Biochemist: The target is a KfrA N-terminal DNA-binding domain-containing protein from Alphaproteobacteria, possibly just one domain of it, and the binder is a nanobody.

Target sequence: MERSLLQRIEVFLKESSMPPSVFGRAAVHDPRLVSDLRSGREPGLGVTCRTEHFMNKWRADHHAGRVVPQGDRRSRAFRRTGKDARA

Starting nanobody: EVQLVESGGGVVQPGRSLRLSCAASGFKMQTSPHHWVRQAPGKGLEWIGNIGVKTVEVYNPSLKSLVTISRDDSTNTLYLQMNSLRAEDTAIYYCARMNSEMSGNSDFEPIYWGKGTLVTVSS

This is the structural model for those sequences.
């Protein structure tokens, strides 16, 4: 059974201890993203690609300093501004 | 103008392998991250993986053992190799360019994607 984007994000939030609103703002400049997804919002291409990219960069940046549960994740978090473009 | 054209789809039997191509024009693929994403009939988008500027591949853990992403810079082409295909892999497959400008925080530019290529896994 494949994990949904929301499930992958929930795993990341637990792994990183990042508040949901901080994640949404950093990944897609929308602090409500996680709560919207939890409420059933269907993510588009933009949200999908950007959140996966953000999580991968974050994990890659933190791999050198601590244990990472998934070996193929490489990402780094950067501060972001603006709103997500619709896919 | 920026274009991405997926190809290589078709009808294949379960258990077989298939390699999809994504030809790019109007830009050099190595300058930005690119993603493979698929959409099965009646389902949402599923992220397959990406390849970064430095040719580092990252995959959806659920698909990692089944797929390989590669890029040929000399032909400006992105590839998705899929193995052990099953009926659930039936989907339209898209490649997508994510803007990787140095300003990092402008990654909210439109993502460019092609029309997709249909893969049908059927006996």
């Amino acid at each position: 059974m494949e994990r949904s984007l929301l499930q992958r994000i929930e795993v990341f939030l637990k792994e990183s201890s990042m508040p949901p609103s901080v994640f949404g703002r950093a990944a897609v400049h929308d602090p409500r993203l996680v709560s919207d997804l939890r409420s059933g919002r269907e993510p588009g291409l933009g949200v999908t690609c950007r959140t996966e990219h953000f999580m991968n960069k974050w994990r890659a940046d933190h791999h050198a300093g601590r244990v990472v549960p998934q070996g193929d994740r490489r990402s780094r978090a950067f501060r972001r501004t603006g709103k997500d473009a619709r896919a | 103008e920026v274009q991405l054209v997926e190809s290589g789809g078709g009808v294949v039997q379960p258990g077989r392998s298939l390699r999809l191509s994504c030809a790019a024009s109007g830009f050099k693929m190595q300058t930005s991250p690119h993603h493979w994403v698929r959409q099965a009939p009646g389902k949402g988008l599923e992220w397959i993986g990406n390849i970064g500027v430095k040719t580092v591949e990252v995959y959806n853990p659920s698909l990692k053992s089944l797929v390989t992403i590669s890029r040929d810079d000399s032909t400006n082409t992105l590839y998705l190799q899929m193995n052990s295909l099953r009926a659930e892999d039936t989907a339209i497959y898209y490649c997508a360019r994510m803007n990787s400008e140095m300003s990092g925080n402008s990654d909210f530019e439109p993502i460019y994607w092609g029309k997709g290529t249909l893969v049908t896994v059927s006996s």

Where is the site?

Structural biologist: Mainly on the target helix spanning Leu45 to Ala60, with Val28 and His29 nearby. Both the structures and each swap's effect on binding are computed, not measured. Numbering is sequential along each chain rather than by antibody convention. Each candidate is built on and compared with the template, the best design so far.

Biochemist: What does swapping the binder's Val56 to Ile do?

Structural biologist: This CDR2 valine has no stable target contact. The swap is predicted to be neutral. The pose moves, but isoleucine finds no steady partner either, so its extra methyl probably adds little. Val56 stays.

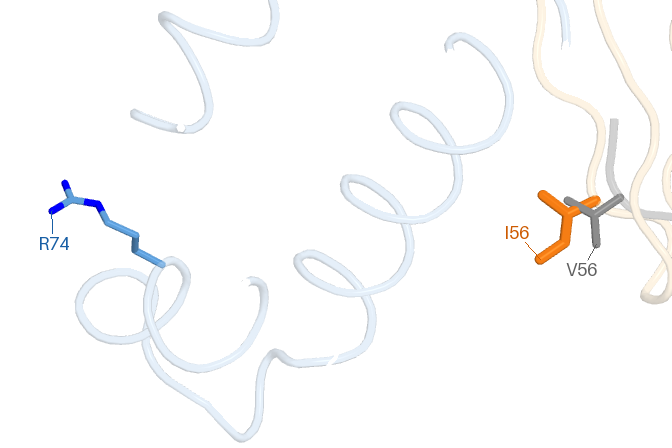
Val56 to Ile, with the old side chain gray, the new one orange and target Arg74 blue. Only one of the repeated predictions is pictured each time, with dashes for its possible hydrogen bonds; a bond that most other predictions lack is treated as absent in the text.

Biochemist: And Asn105 to Asp, in CDR3?

Structural biologist: Asn105 grazes target His29. Predicted affinity rises, and this candidate becomes the template. The binder repositions, leaving Asp105 without a lasting contact. Negative charge might suit the arginine-rich target, but no direct interaction explains the gain.

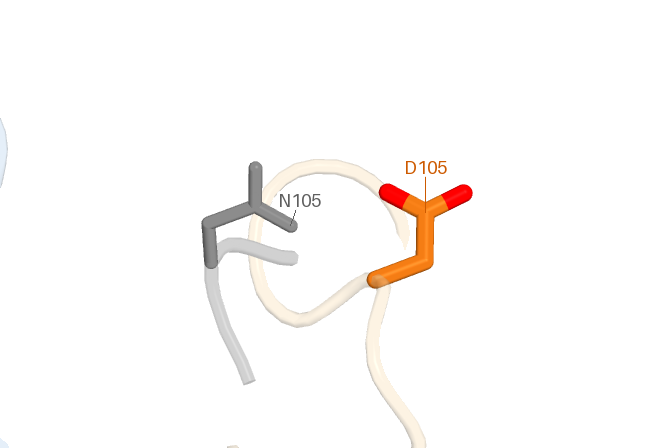
Asn105 to Asp, with the old binder overlaid on the new pose.

Biochemist: What about His35 to Tyr?

Structural biologist: His35, in CDR1, rests against target Cys49. The predicted loss is large. No reliable pose emerges; possibly the bigger ring cannot fit against the helix.

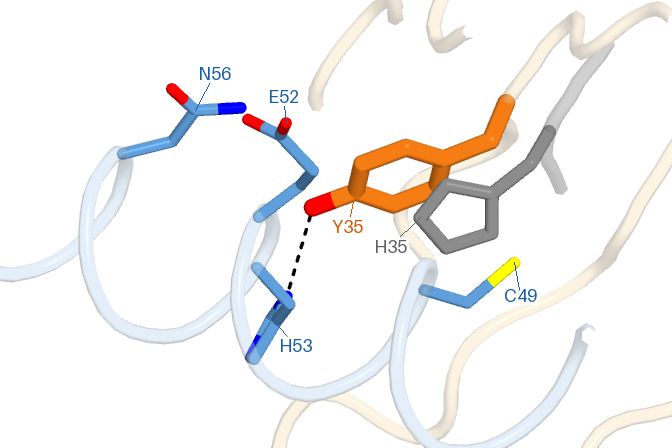
His35 to Tyr, with target Cys49, Glu52, His53 and Asn56.

Biochemist: How does Glu101 to Gly fare?

Structural biologist: This CDR3 glutamate brushes target Lys57 and Ala87. The swap is predicted to be deleterious. Glycine holds no contact in the altered pose, and losing a negative charge near the lysine may be the cost.

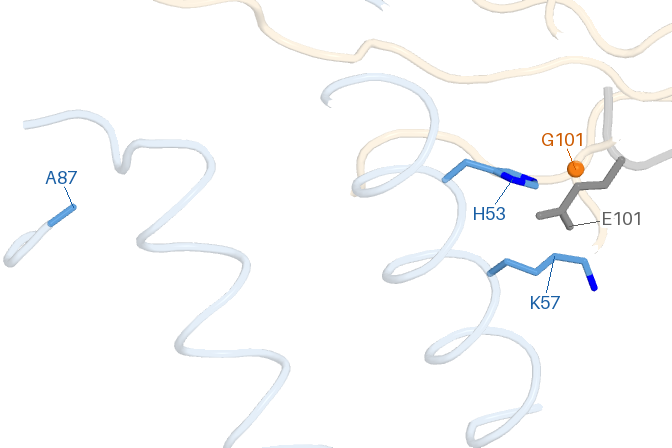
Glu101 to Gly, with target His53, Lys57 and Ala87.

Biochemist: And its neighbour, Ser100 to Tyr?

Structural biologist: Ser100 has no consistent partner in this template. Predicted affinity falls. Tyrosine does lie against target His53, so perhaps accommodating its bulk costs the loop more than that contact returns.

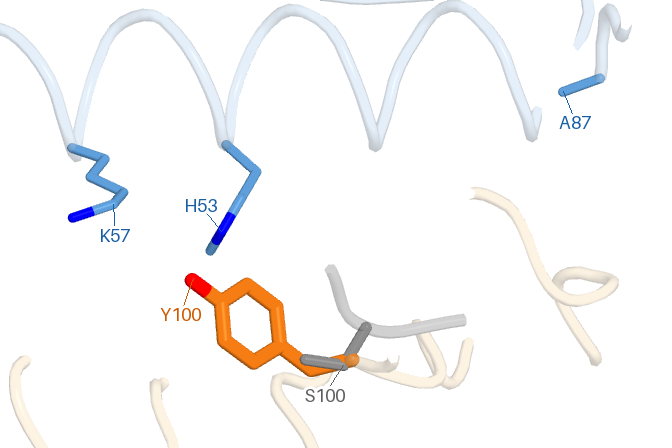
Ser100 to Tyr, with target His53, Lys57 and Ala87.

Biochemist: What happens with Glu101 to Leu?

Structural biologist: It replaces the glutamate that skims target Lys57 and Ala87, and gives a predicted loss. Leucine makes no steady contact. As the pose changes, binder Trp47 gains target Asn56 while binder Met98 loses target His53. Glycine and leucine both remove the carboxylate, suggesting that it matters.

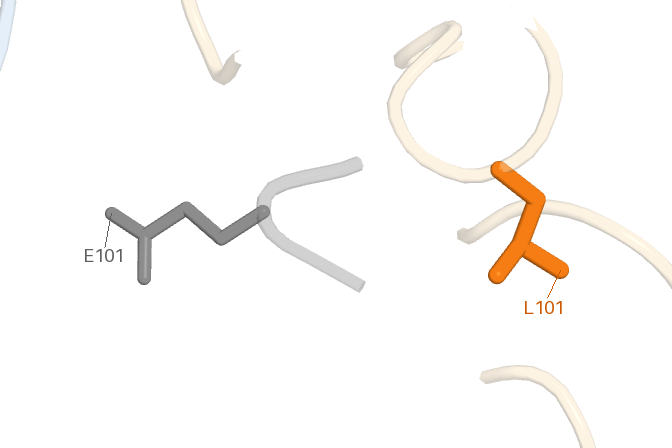
Glu101 to Leu, with the old binder overlaid on the new pose.

Biochemist: Ser106 to Tyr, also in CDR3?

Structural biologist: Ser106 lightly contacts target His29 and Arg50. This is predicted to be deleterious. Tyrosine ends up just reaching target Phe54 and Pro69 instead, as though its size displaces the loop.

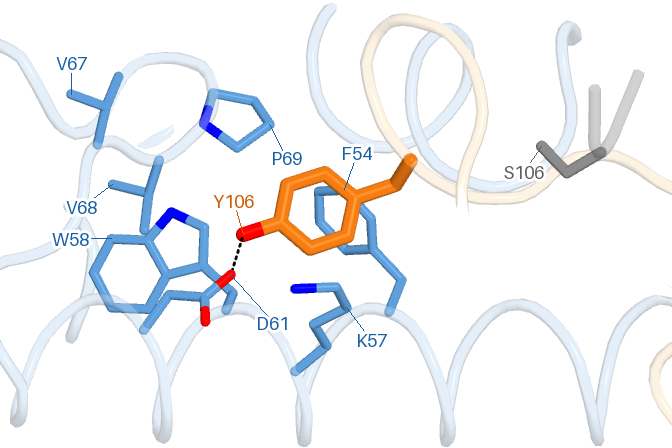
Ser106 to Tyr, the old binder overlaid on the new pose, with target residues including Phe54 and Pro69.

Biochemist: What about Met102 to Leu?

Structural biologist: Here this CDR3 methionine has no persistent target contact. Predicted affinity is essentially unchanged, and Met102 stays. The pose moves, but leucine is equally unengaged, which may explain the tolerance.

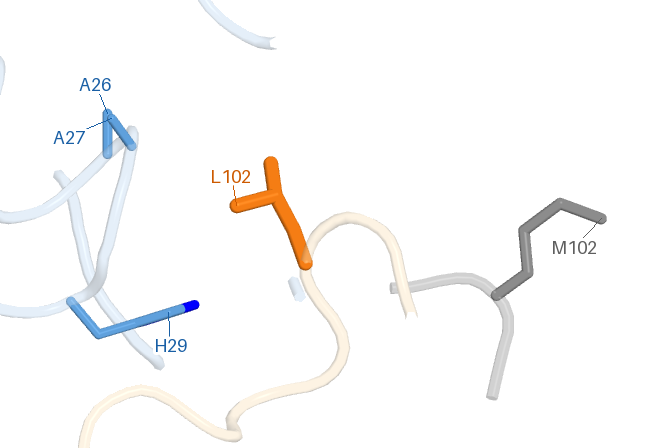
Met102 to Leu, the old binder overlaid on the new pose, with target Ala26, Ala27 and His29.

Biochemist: And Val58 to Thr, in CDR2?

Structural biologist: Val58 sits against target Asn56. There is a predicted loss. Threonine keeps that contact in a shifted pose, and binder Trp47 joins it. The hydroxyl may be costly to bury while offering no extra reach.

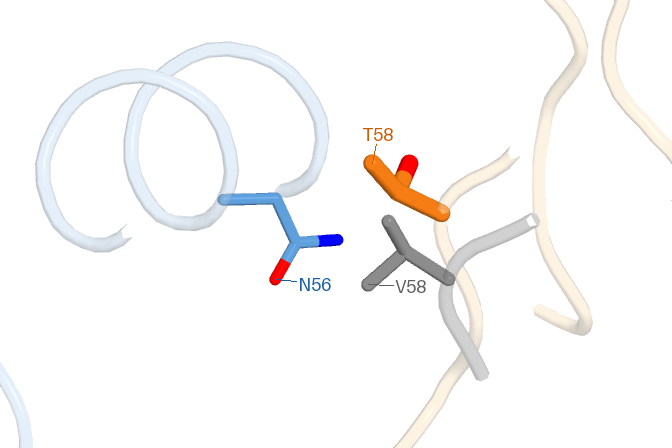
Val58 to Thr, with target Asn56.

Biochemist: How about Asp107 to Ser?

Structural biologist: Asp107, in CDR3, has no firm target partner. Predicted affinity falls. Serine only grazes target His29 and Arg50 after the binder moves. The aspartate may shape the loop or attract the target from a distance.

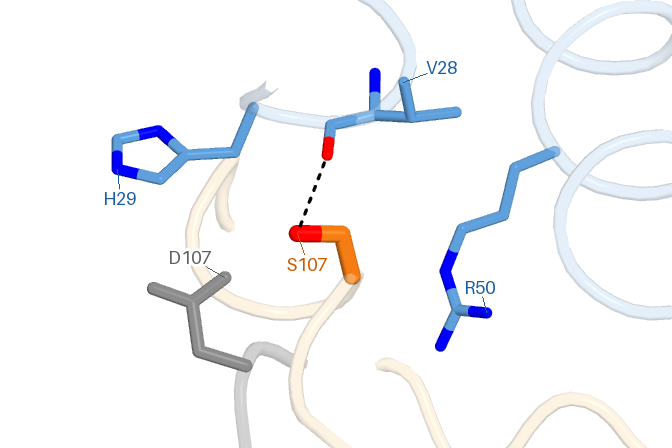
Asp107 to Ser, the old binder overlaid on the new pose, with target Val28, His29 and Arg50.

Biochemist: What does Asn99 to Asp do?

Structural biologist: This CDR3 asparagine just reaches target Arg50. The swap is predicted to be deleterious. Aspartate's contact is equally marginal, with no salt bridge, while binder Trp47 gains target Asn56. The contacts leave the loss unexplained.

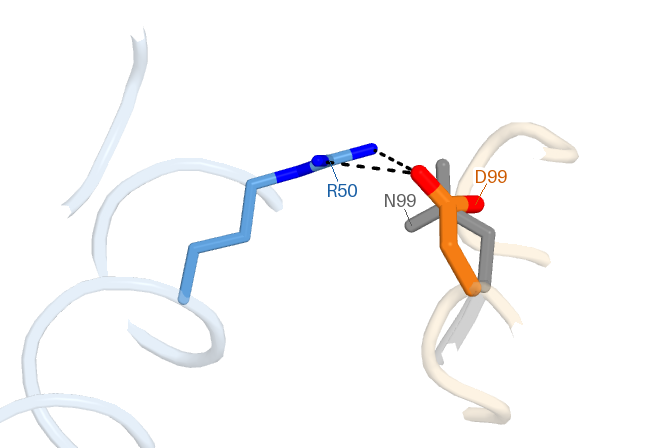
Asn99 to Asp, with target Arg50.

Biochemist: And Met98 to Tyr?

Structural biologist: Met98, early in CDR3, lies against target Arg50 and His53. Predicted affinity falls sharply. The candidate cannot be placed confidently, suggesting that a rigid ring fails where flexible methionine fits.

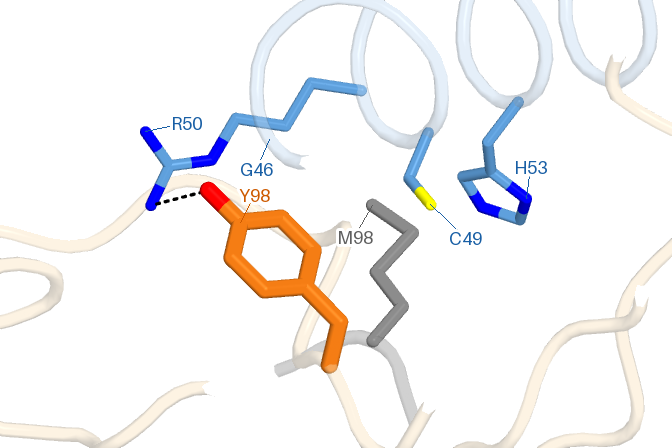
Met98 to Tyr, with target Gly46, Cys49, Arg50 and His53.

Biochemist: What about His35 to Met?

Structural biologist: That removes the CDR1 ring touching target Cys49, and is predicted to be strongly deleterious. No dependable pose results. Since tyrosine also fails, histidine's particular shape and polarity probably matter.

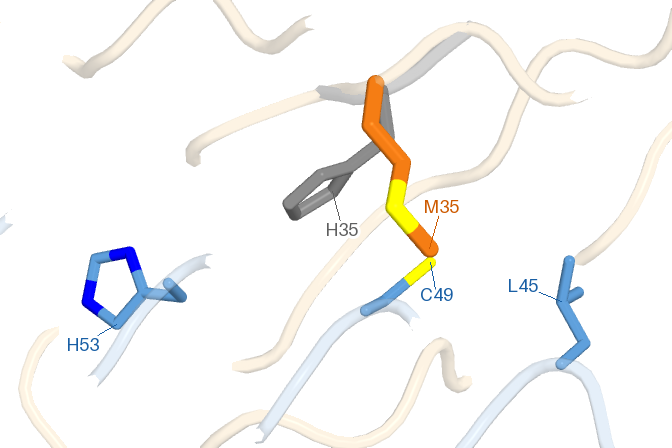
His35 to Met, overlaid on the earlier design's pose, with target Leu45, Cys49 and His53.

Biochemist: How does Ser106 to Trp fare?

Structural biologist: The serine brushes target His29 and Arg50. The result is a predicted loss. Tryptophan settles against His29, but the pose changes. As with tyrosine, a large aromatic seems to disturb this part of CDR3.

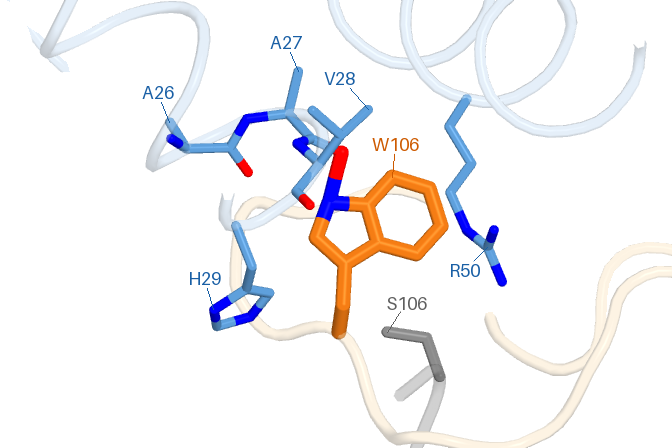
Ser106 to Trp, with target residues including Val28, His29 and Arg50.

Biochemist: And Val58 to Tyr?

Structural biologist: The CDR2 valine contacts only target Asn56. The predicted gain is large, and Tyr58 joins Asp105 in the template. Tyrosine spans target His53, Asn56 and Lys57, and the binder resettles so that its Trp47 adds target Cys49, His53 and Asn56. Binder Leu45 leaves target Gly44, binder Met98 leaves target His53, and binder Glu109 loses its backbone hydrogen bond to target Arg50. Broader aromatic coverage of the helix apparently outweighs those losses.

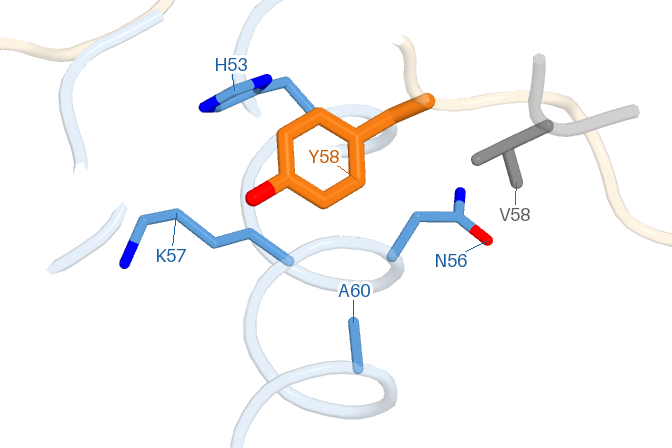
Val58 to Tyr, with target His53, Asn56, Lys57 and Ala60.

Biochemist: What about Lys54 to Tyr, in the same loop?

Structural biologist: Lys54 has a glancing contact with target Asp84. Predicted affinity falls steeply. Tyrosine finds no stable partner. Lost charge attraction may contribute, though so faint a contact hardly explains the size of the drop.

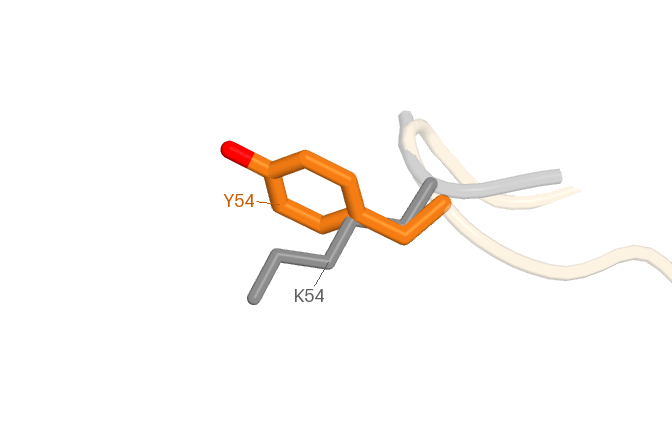
Lys54 to Tyr, with the old binder overlaid on the new pose.

Biochemist: And Ser100 to His?

Structural biologist: In the current template, this CDR3 serine rests on target His53. The swap is predicted to be deleterious. Histidine contacts His53 and hydrogen-bonds to it, but binder Glu101 loses both of those interactions. Together with the tyrosine result, this suggests position 100 should stay small.

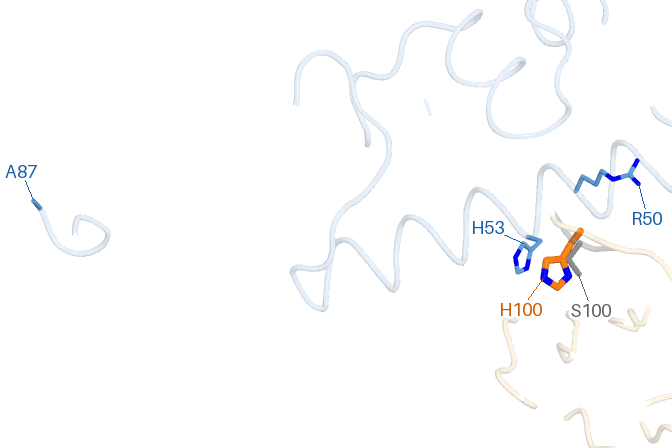
Ser100 to His, with target Arg50, His53 and Ala87.

Biochemist: What does Met102 to His do?

Structural biologist: Met102 now nestles against target Val28, His29 and Arg50. There is a large predicted loss. Histidine holds none of these contacts, and the pose changes. Binder Leu45, Phe108 and Glu109 regain earlier contacts, but binder Trp47 loses target His53, binder Pro61 loses target Asn56, and binder Asn99 loses its backbone hydrogen bond to target Arg50. Methionine's flexible, nonpolar chain probably anchors CDR3 in this template; the neutral leucine swap belongs to one where that position is unengaged.

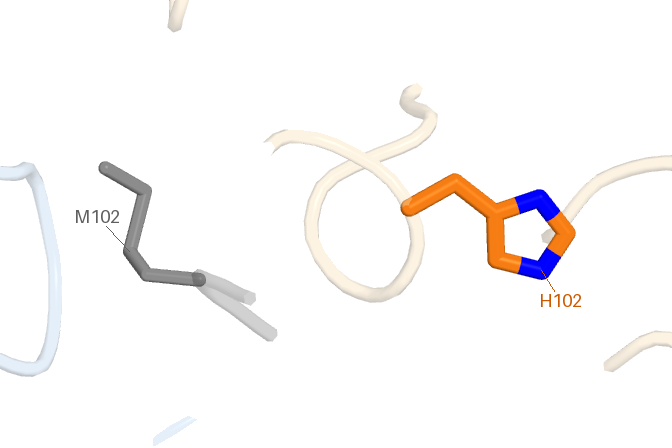
Met102 to His, with the old binder overlaid on the new pose.

Biochemist: Which candidate is best overall?

Structural biologist: The one combining Asn105 to Asp with Val58 to Tyr. It shows a large predicted gain over the start, and its interface is modelled with confidence.

Final nanobody: EVQLVESGGGVVQPGRSLRLSCAASGFKMQTSPHHWVRQAPGKGLEWIGNIGVKTVEYYNPSLKSLVTISRDDSTNTLYLQMNSLRAEDTAIYYCARMNSEMSGDSDFEPIYWGKGTLVTVSS

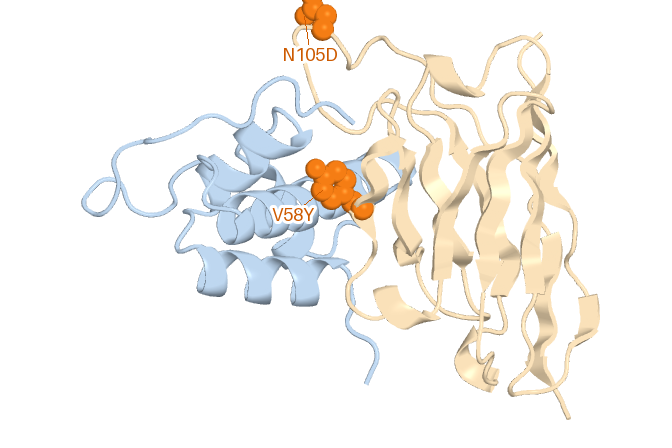
The final complex, with the target pale blue, the binder pale orange and the changed side chains, Tyr58 and Asp105, as orange spheres.

Biochemist: So what does this target want from a binder?

Structural biologist: The predictions favor broad aromatic coverage of the target helix from Cys49 to Lys57, supplied by binder Tyr58 and framework Trp47. The binder's hydrophobic Val37, Leu45, Ile111 and Trp113 gather around target Leu45. Binder position 35 suits histidine, against target Cys49, and positions 98 and 102 suit flexible methionines beside target Arg50. Among polar contacts, binder Asn50 and Glu101 hydrogen-bond to target His53, and binder Asn60 to target Arg8.

They also favor aspartates at binder positions 105 and 107, asparagine at 99 and lysine at 54, for less certain reasons. They disfavor replacing the binder's His35 or Glu101, putting threonine at 58 or histidine at 102, and adding rings at 98, 100 or 106, even where the ring makes a new contact.